# Side-chain replacements in a nanobody against a Fusobacterium DUF1871 protein

The target was a DUF1871 domain-containing protein from Fusobacterium.

Target sequence: MLKNKEELIKQNVQEVINSWDPIGLMNICPEDEYEPEINKIVEFIICNKNINKISLSEEIRKIFNFYFTSVYNSINEVEEDVASKILEKCKNIL

Starting nanobody, numbered sequentially along the chain: AVQLQASGGGFVQPGGSLRLSCAASGFTSKLLIMGWFRQAPGKEREFVSAIRLNVGYTYYADSVKGRFTISRDNSKNTVYLQMNSLRAEDTATYYCAAYGAVPGTGVVYLYWGQGTQVTVSS

Modelled complex:
Amino acid sequence: MLKNKEELIKQNVQEVINSWDPIGLMNICPEDEYEPEINKIVEFIICNKNINKISLSEEIRKIFNFYFTSVYNSINEVEEDVASKILEKCKNIL
Amino acid sequence: AVQLQASGGGFVQPGGSLRLSCAASGFTSKLLIMGWFRQAPGKEREFVSAIRLNVGYTYYADSVKGRFTISRDNSKNTVYLQMNSLRAEDTATYYCAAYGAVPGTGVVYLYWGQGTQVTVSS
């Protein structure tokens, strides 16, 4: 396992997801509100060598629909923007 | 409207334990998170602990990690806060809170219960 690489990926995903805050959880808990979702996104990135904006945005949509059933309002452009931000932050790591 | 009934507060000596309960009722929203905040006189209300009801993932303020444990009983719509190794600084009014959403809209609301007093003093 490449601990430093995975930690850097997790930090980048965390920054983007917490800034996005699609459910408004950051108003309640001080940190790590989206830890389960962030971990699943990181797992996807690590396990899929040829990810792109579209595949990552689809996975983000699936993860948030699963964990926030009936509450999450999916918007393709938003999820693609989130995916692009993650990929840009991680471009020198992947 | 959501009703949150908190109980279990009291007086305890330092090093002692208390268990708080909070039962939710009357909700038309889907509850996502329940948890606890506390407020000492002259201080701002601060986060203590929360649990995501559907998956059981837990959150703790650094000041209580290792001493407090939050748990849930979804069949009773109730959460519990087991408070061990209590310190004078834990003295506060403890408020149960619930974060819920109207299904299909993404609109979320934060609901508050009445406080229960916890006093840690020798």

All structures and binding outcomes described here were computed rather than measured.

## Round 1: R52K

R52K sent predicted affinity sharply down from that of the starting design, which remained the incumbent. In the binder's CDR2, R52 had formed a salt bridge with target E37, hydrogen-bonded to the E33 backbone and rested against F68. The lysine variant could not be placed reliably on the target. Lysine keeps the charge, so arginine's reach and flat guanidinium group probably mattered too.

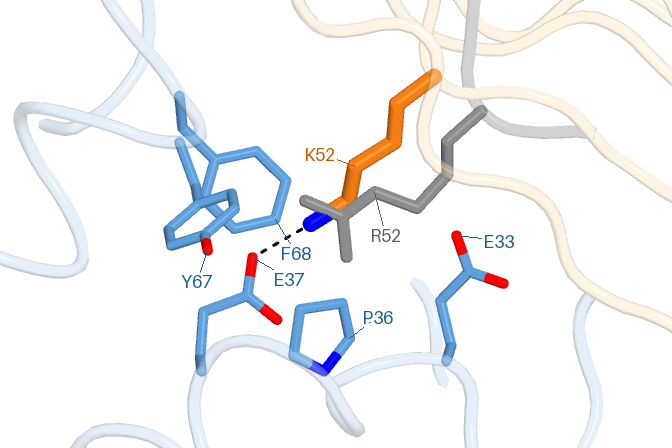
R52K, with the old side chain in gray, the new one in orange and target residues including E33, E37 and F68 in blue. These views use one predicted model apiece and draw its polar contacts as dashes; the text goes by what most predictions agree on, which may be fewer bonds.

## Round 2: Y57F

The Y57F variant looked like neither a better nor a worse binder than the incumbent in the prediction, and was set aside. Either ring at this CDR2 position lay against target E35 and P36, suggesting that the hydroxyl added little. Binder I33 also gained contact with target I28.

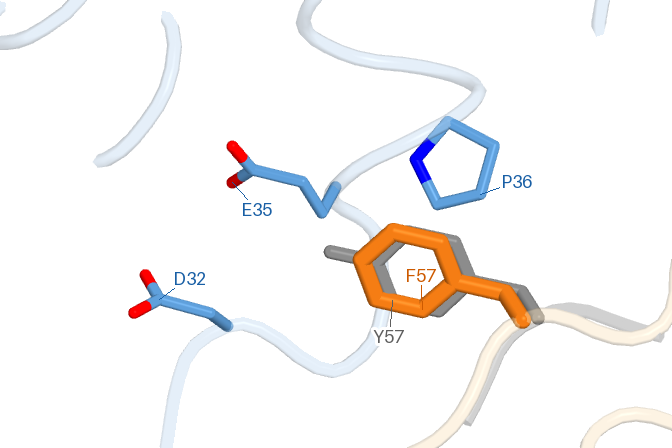
Y57F beside target D32, E35 and P36.

## Round 3: Y99L

In terms of predicted binding, Y99L left the nanobody on par with the incumbent, and it was not kept. In CDR3, Y99 had hydrogen-bonded to the target backbone at I23 and G24 while touching L25 and I28. Leucine gave up the bonds but preserved both hydrophobic contacts. Binder F47 also reached target I28, perhaps offsetting the loss.

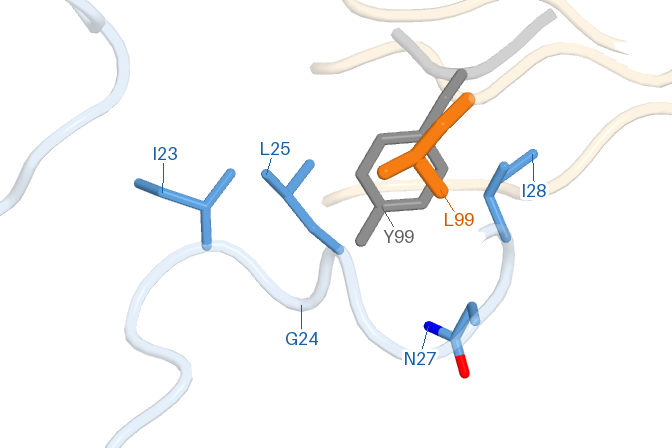
Y99L with target I23, G24, L25 and I28.

## Round 4: N54K

Due to N54K, the modelled interaction was reinforced, and this variant became the incumbent. N54 in CDR2 had hydrogen-bonded to the backbone of target Y67. Lysine bonded instead to target T69 and the F66 backbone, so a longer, flexible donor appeared to suit this junction of helix and loop. The gain came even though binder K30 lost its bond to the target T69 backbone and binder D62 came near the like-charged target E31.

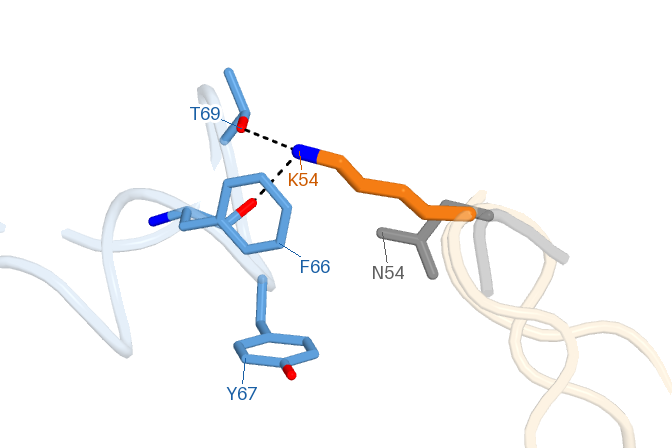
N54K near target F66, Y67 and T69.

## Round 5: I33L

I33L moved predicted affinity up and was carried forward. Isoleucine at this CDR1 position had only grazed target L25 and C29, and leucine brushed these and I28 as well. Its different branching may have fitted the hydrophobic patch better, but such light contacts did not clearly explain the gain.

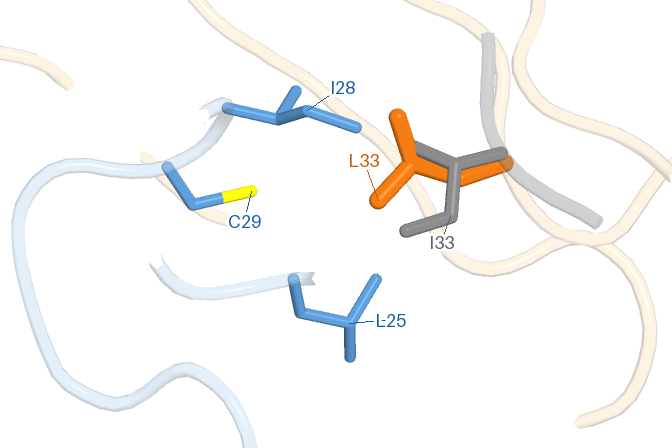
I33L facing target L25, I28 and C29.

## Round 6: Y99L

The Y99L variant, now built on N54K/I33L, looked like a worse binder than the incumbent in the prediction and was dropped. The bonds to the target backbone at I23 and G24 disappeared again, and this time leucine held target I28 but lost L25. A new contact between binder F37 and target I28 apparently did not compensate. A replacement tolerated in one background can therefore be costly in another.

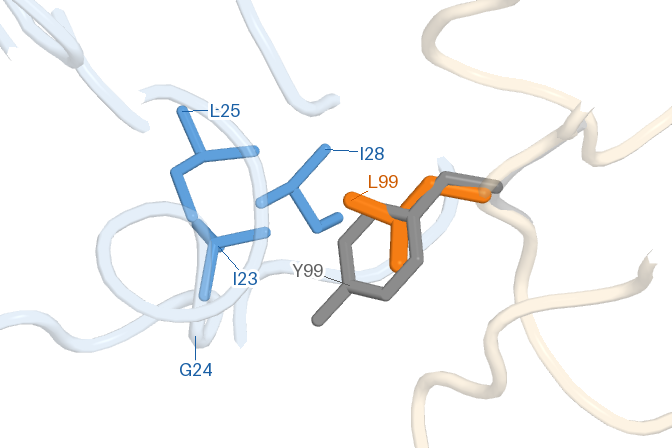
Y99L alongside target I23, G24, L25 and I28.

## Round 7: R52T

For binding the target, R52T was predicted to make the nanobody far inferior to the incumbent, which stayed. No dependable bound arrangement emerged. Threonine is short and neutral, and presumably could replace neither arginine's salt bridge to target E37 nor its contacts with E33 and F68.

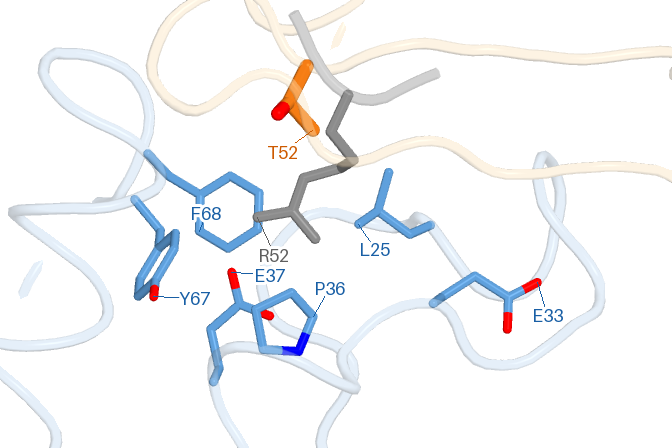
R52T among target residues including E33, E37 and F68.

## Round 8: L32N/Y99F

With L32N/Y99F, the computed interaction was undermined, and neither replacement was kept. In CDR1, L32 had touched target F68 and V71, whereas the polar asparagine reached only V71. Binder F99 lay against target I23, L25 and I28 but lacked the hydroxyl for bonding to the I23 and G24 backbone. Either loss, or both, could have been responsible.

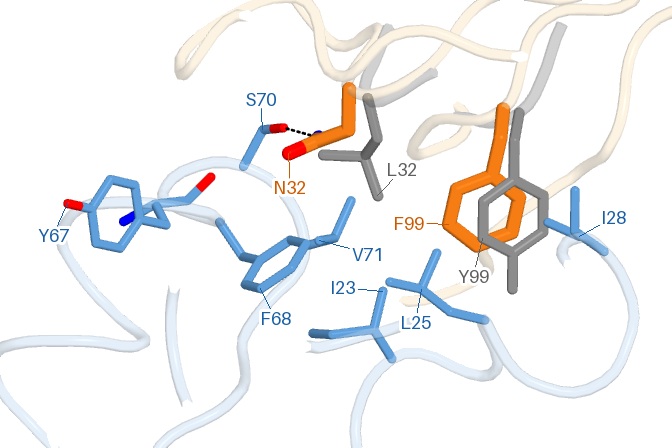
L32N/Y99F with target residues including I23, L25, I28, F68 and V71.

## Round 9: R52I/Y99I

R52I/Y99I brought predicted affinity far down, and the pair was discarded. There was no trustworthy model of the complex to inspect. Isoleucine cannot supply R52's salt bridge to target E37 or Y99's side-chain bonds to the target backbone. The earlier results made the loss of arginine a likely cause, although this round did not separate the two replacements.

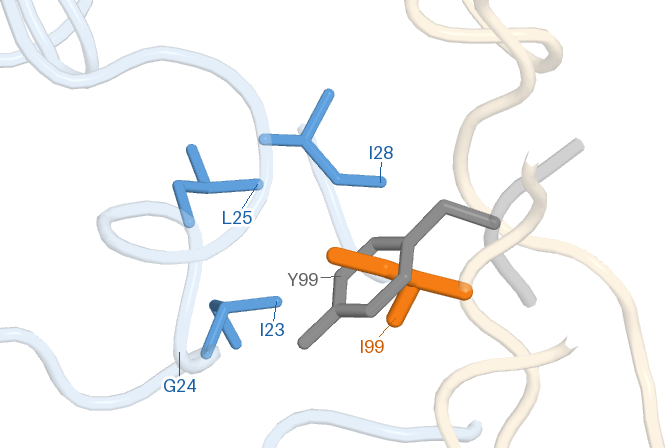
Y99I next to target I23, G24, L25 and I28.

## Round 10: V55I/G106R

The V55I/G106R variant looked like a better binder in the prediction and took over as incumbent. In CDR2, the larger I55 kept valine's contact with target Y67 and added P36. In CDR3, G106 had made no consistent contact, whereas arginine lay along target V71 and N73 and hydrogen-bonded to the Y72 backbone. Both replacements extended the interface, so neither could be credited alone.

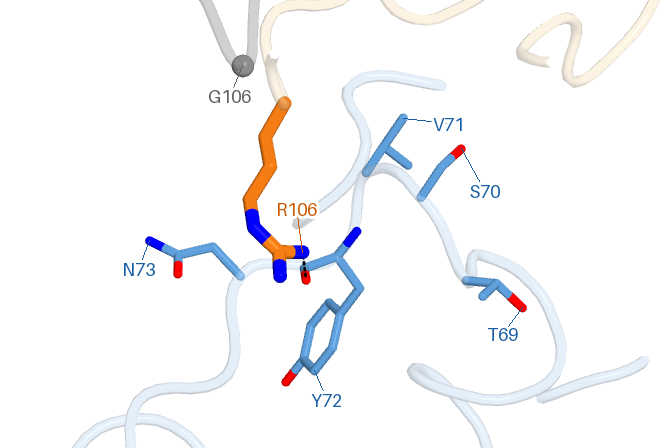
G106R along the target loop from T69 to N73.

## Round 11: R52H/Y57F

In terms of expected binding, R52H/Y57F made the nanobody much inferior to the incumbent and was rejected. Binder R52 had engaged target E37 and F68, and binder Y57 had covered target E35 and P36, but the variant found no convincing placement. Since Y57F alone had been tolerated earlier, suspicion fell on histidine, which is shorter than arginine and mostly uncharged.

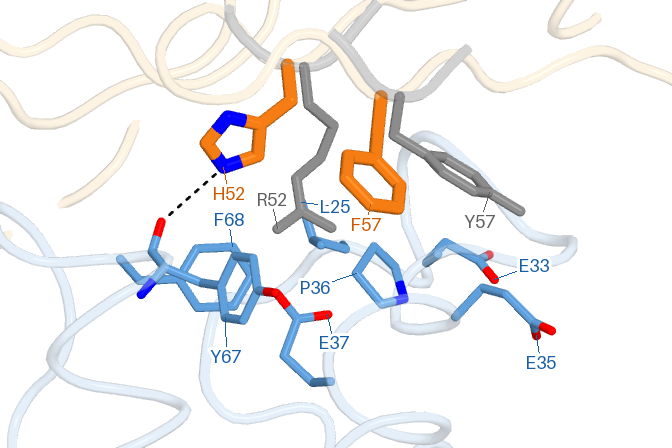
R52H/Y57F near target residues including E35, P36, E37 and F68.

## Round 12: K30R

K30R left the predicted strength of the interaction essentially undisturbed, so lysine stayed. In the incumbent, this CDR1 residue leaned on target S70, while arginine hydrogen-bonded to the S70 backbone. The new bond brought no evident advantage, perhaps because it merely replaced bonds to water.

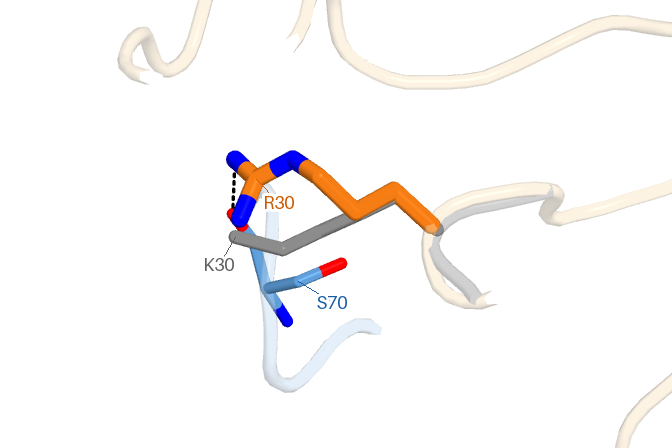
K30R beside target S70.

## Round 13: R106Y/V108Y

R106Y/V108Y pushed predicted affinity up, and both CDR3 replacements entered the incumbent. Y106 traded arginine's backbone bond for packing across target V71, Y72 and N73. Where binder V108 had touched target V71, Y108 bonded to that residue's backbone and reached target I23.

Elsewhere, binder K30 regained its bond to the target T69 backbone and touched target V71, while binder G104 formed a backbone-to-backbone bond with target S70. Together, the rings may have seated the binder more snugly on this loop.

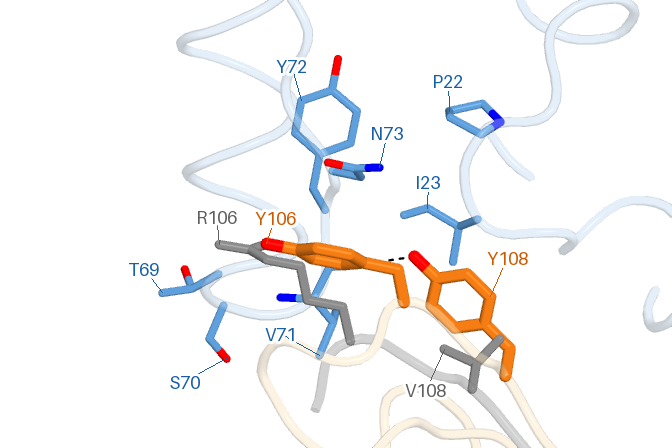
R106Y/V108Y with target P22, I23 and the stretch from T69 to N73.

## Round 14: Y57E/A101W

The Y57E/A101W variant looked like a far worse binder than the incumbent when modelled, and was not retained. Binder E57 kept target P36 but lost E35, plausibly through repulsion between the acids. In CDR3, W101 touched only target V71, as alanine had, and its bulk may have displaced its neighbors. Binder L32, Y59 and G104 lost their respective contacts with target F68, C29 and S70. Each replacement's share of the damage remained unknown.

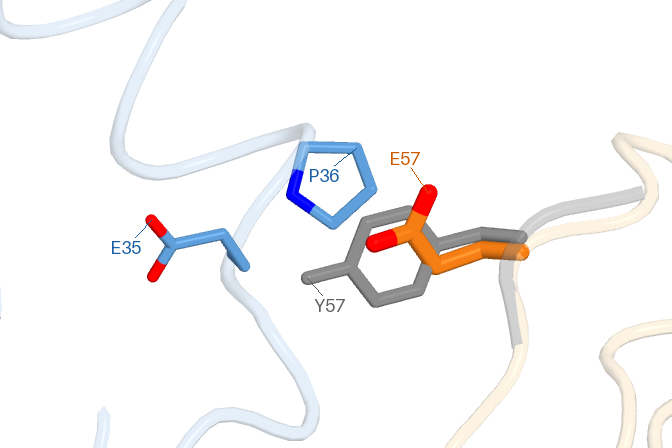
Y57E facing target E35 and P36.

## Round 15: Y106K

As a binder of this target, Y106K was predicted to be inferior to the incumbent, so tyrosine stayed. Lysine hydrogen-bonded to the target Y72 backbone but gave up the ring's packing across V71, Y72 and N73. Binder K30 also lost target T69 and V71, and binder G104 lost target S70. Broad coverage of this loop seemed more valuable than a lone hydrogen bond.

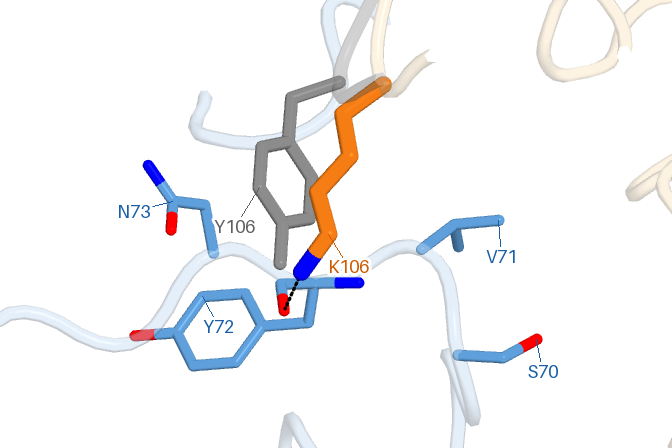
Y106K against target S70, V71, Y72 and N73.

## Round 16: Y108L

With Y108L, computed binding was about unchanged, and the incumbent stood. Leucine lost the bond to the target V71 backbone but packed against both I23 and V71, suggesting that hydrophobic contact sufficed here. Binder K30 and G104 lost the same contacts as in round 15, which pointed to the missing packing at position 106 as the likelier cause of that earlier decline.

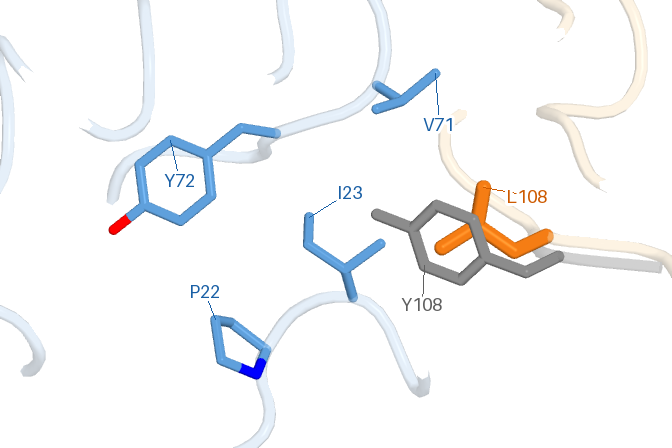
Y108L near target P22, I23, V71 and Y72.

## The resulting design

The best design overall carried I33L/N54K/V55I/G106Y/V108Y. It was predicted to bind far better than the starting nanobody, and its interface was modelled with confidence.

Final sequence: AVQLQASGGGFVQPGGSLRLSCAASGFTSKLLLMGWFRQAPGKEREFVSAIRLKIGYTYYADSVKGRFTISRDNSKNTVYLQMNSLRAEDTATYYCAAYGAVPGTYVYYLYWGQGTQVTVSS

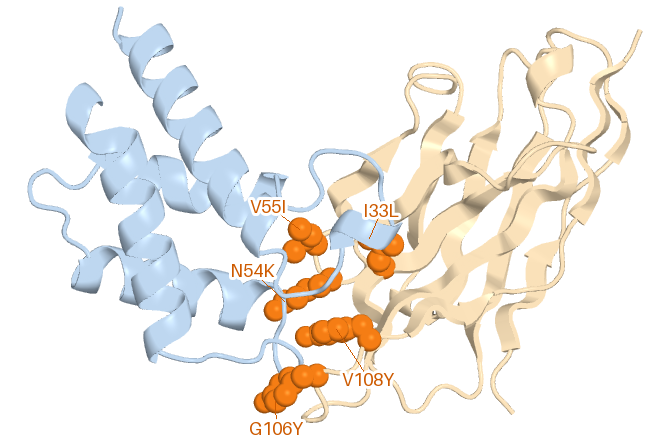
The whole final complex, with the target in pale blue, the binder in pale orange and side chains that differ from the start as orange spheres.

## What this target wants from a binder

Above all, the predictions favored arginine at binder position 52, facing target E33, E37 and F68. Around it they favored a long hydrogen-bond donor at 54, an aliphatic residue at 55 and an aromatic ring at 57, with or without a hydroxyl. Binder F47 and Y59 contacted the target stretch from C29 to E33 but were never varied.

Near the target's hydrophobic L25 and I28, the preferred binder residues were L33 and Y99, the latter also bonding to the target backbone. Along the target loop around V71, the best model used binder L32, a small A101, a broad ring at 106 and tyrosine at 108, where leucine did about as well.

The predictions argued against replacing binder R52, even with lysine, against lysine at 106, and against leucine at 99 once L33 and K54 were present. They also disfavored L32N/Y99F and, strongly, Y57E/A101W, although those replacements were tested only as pairs.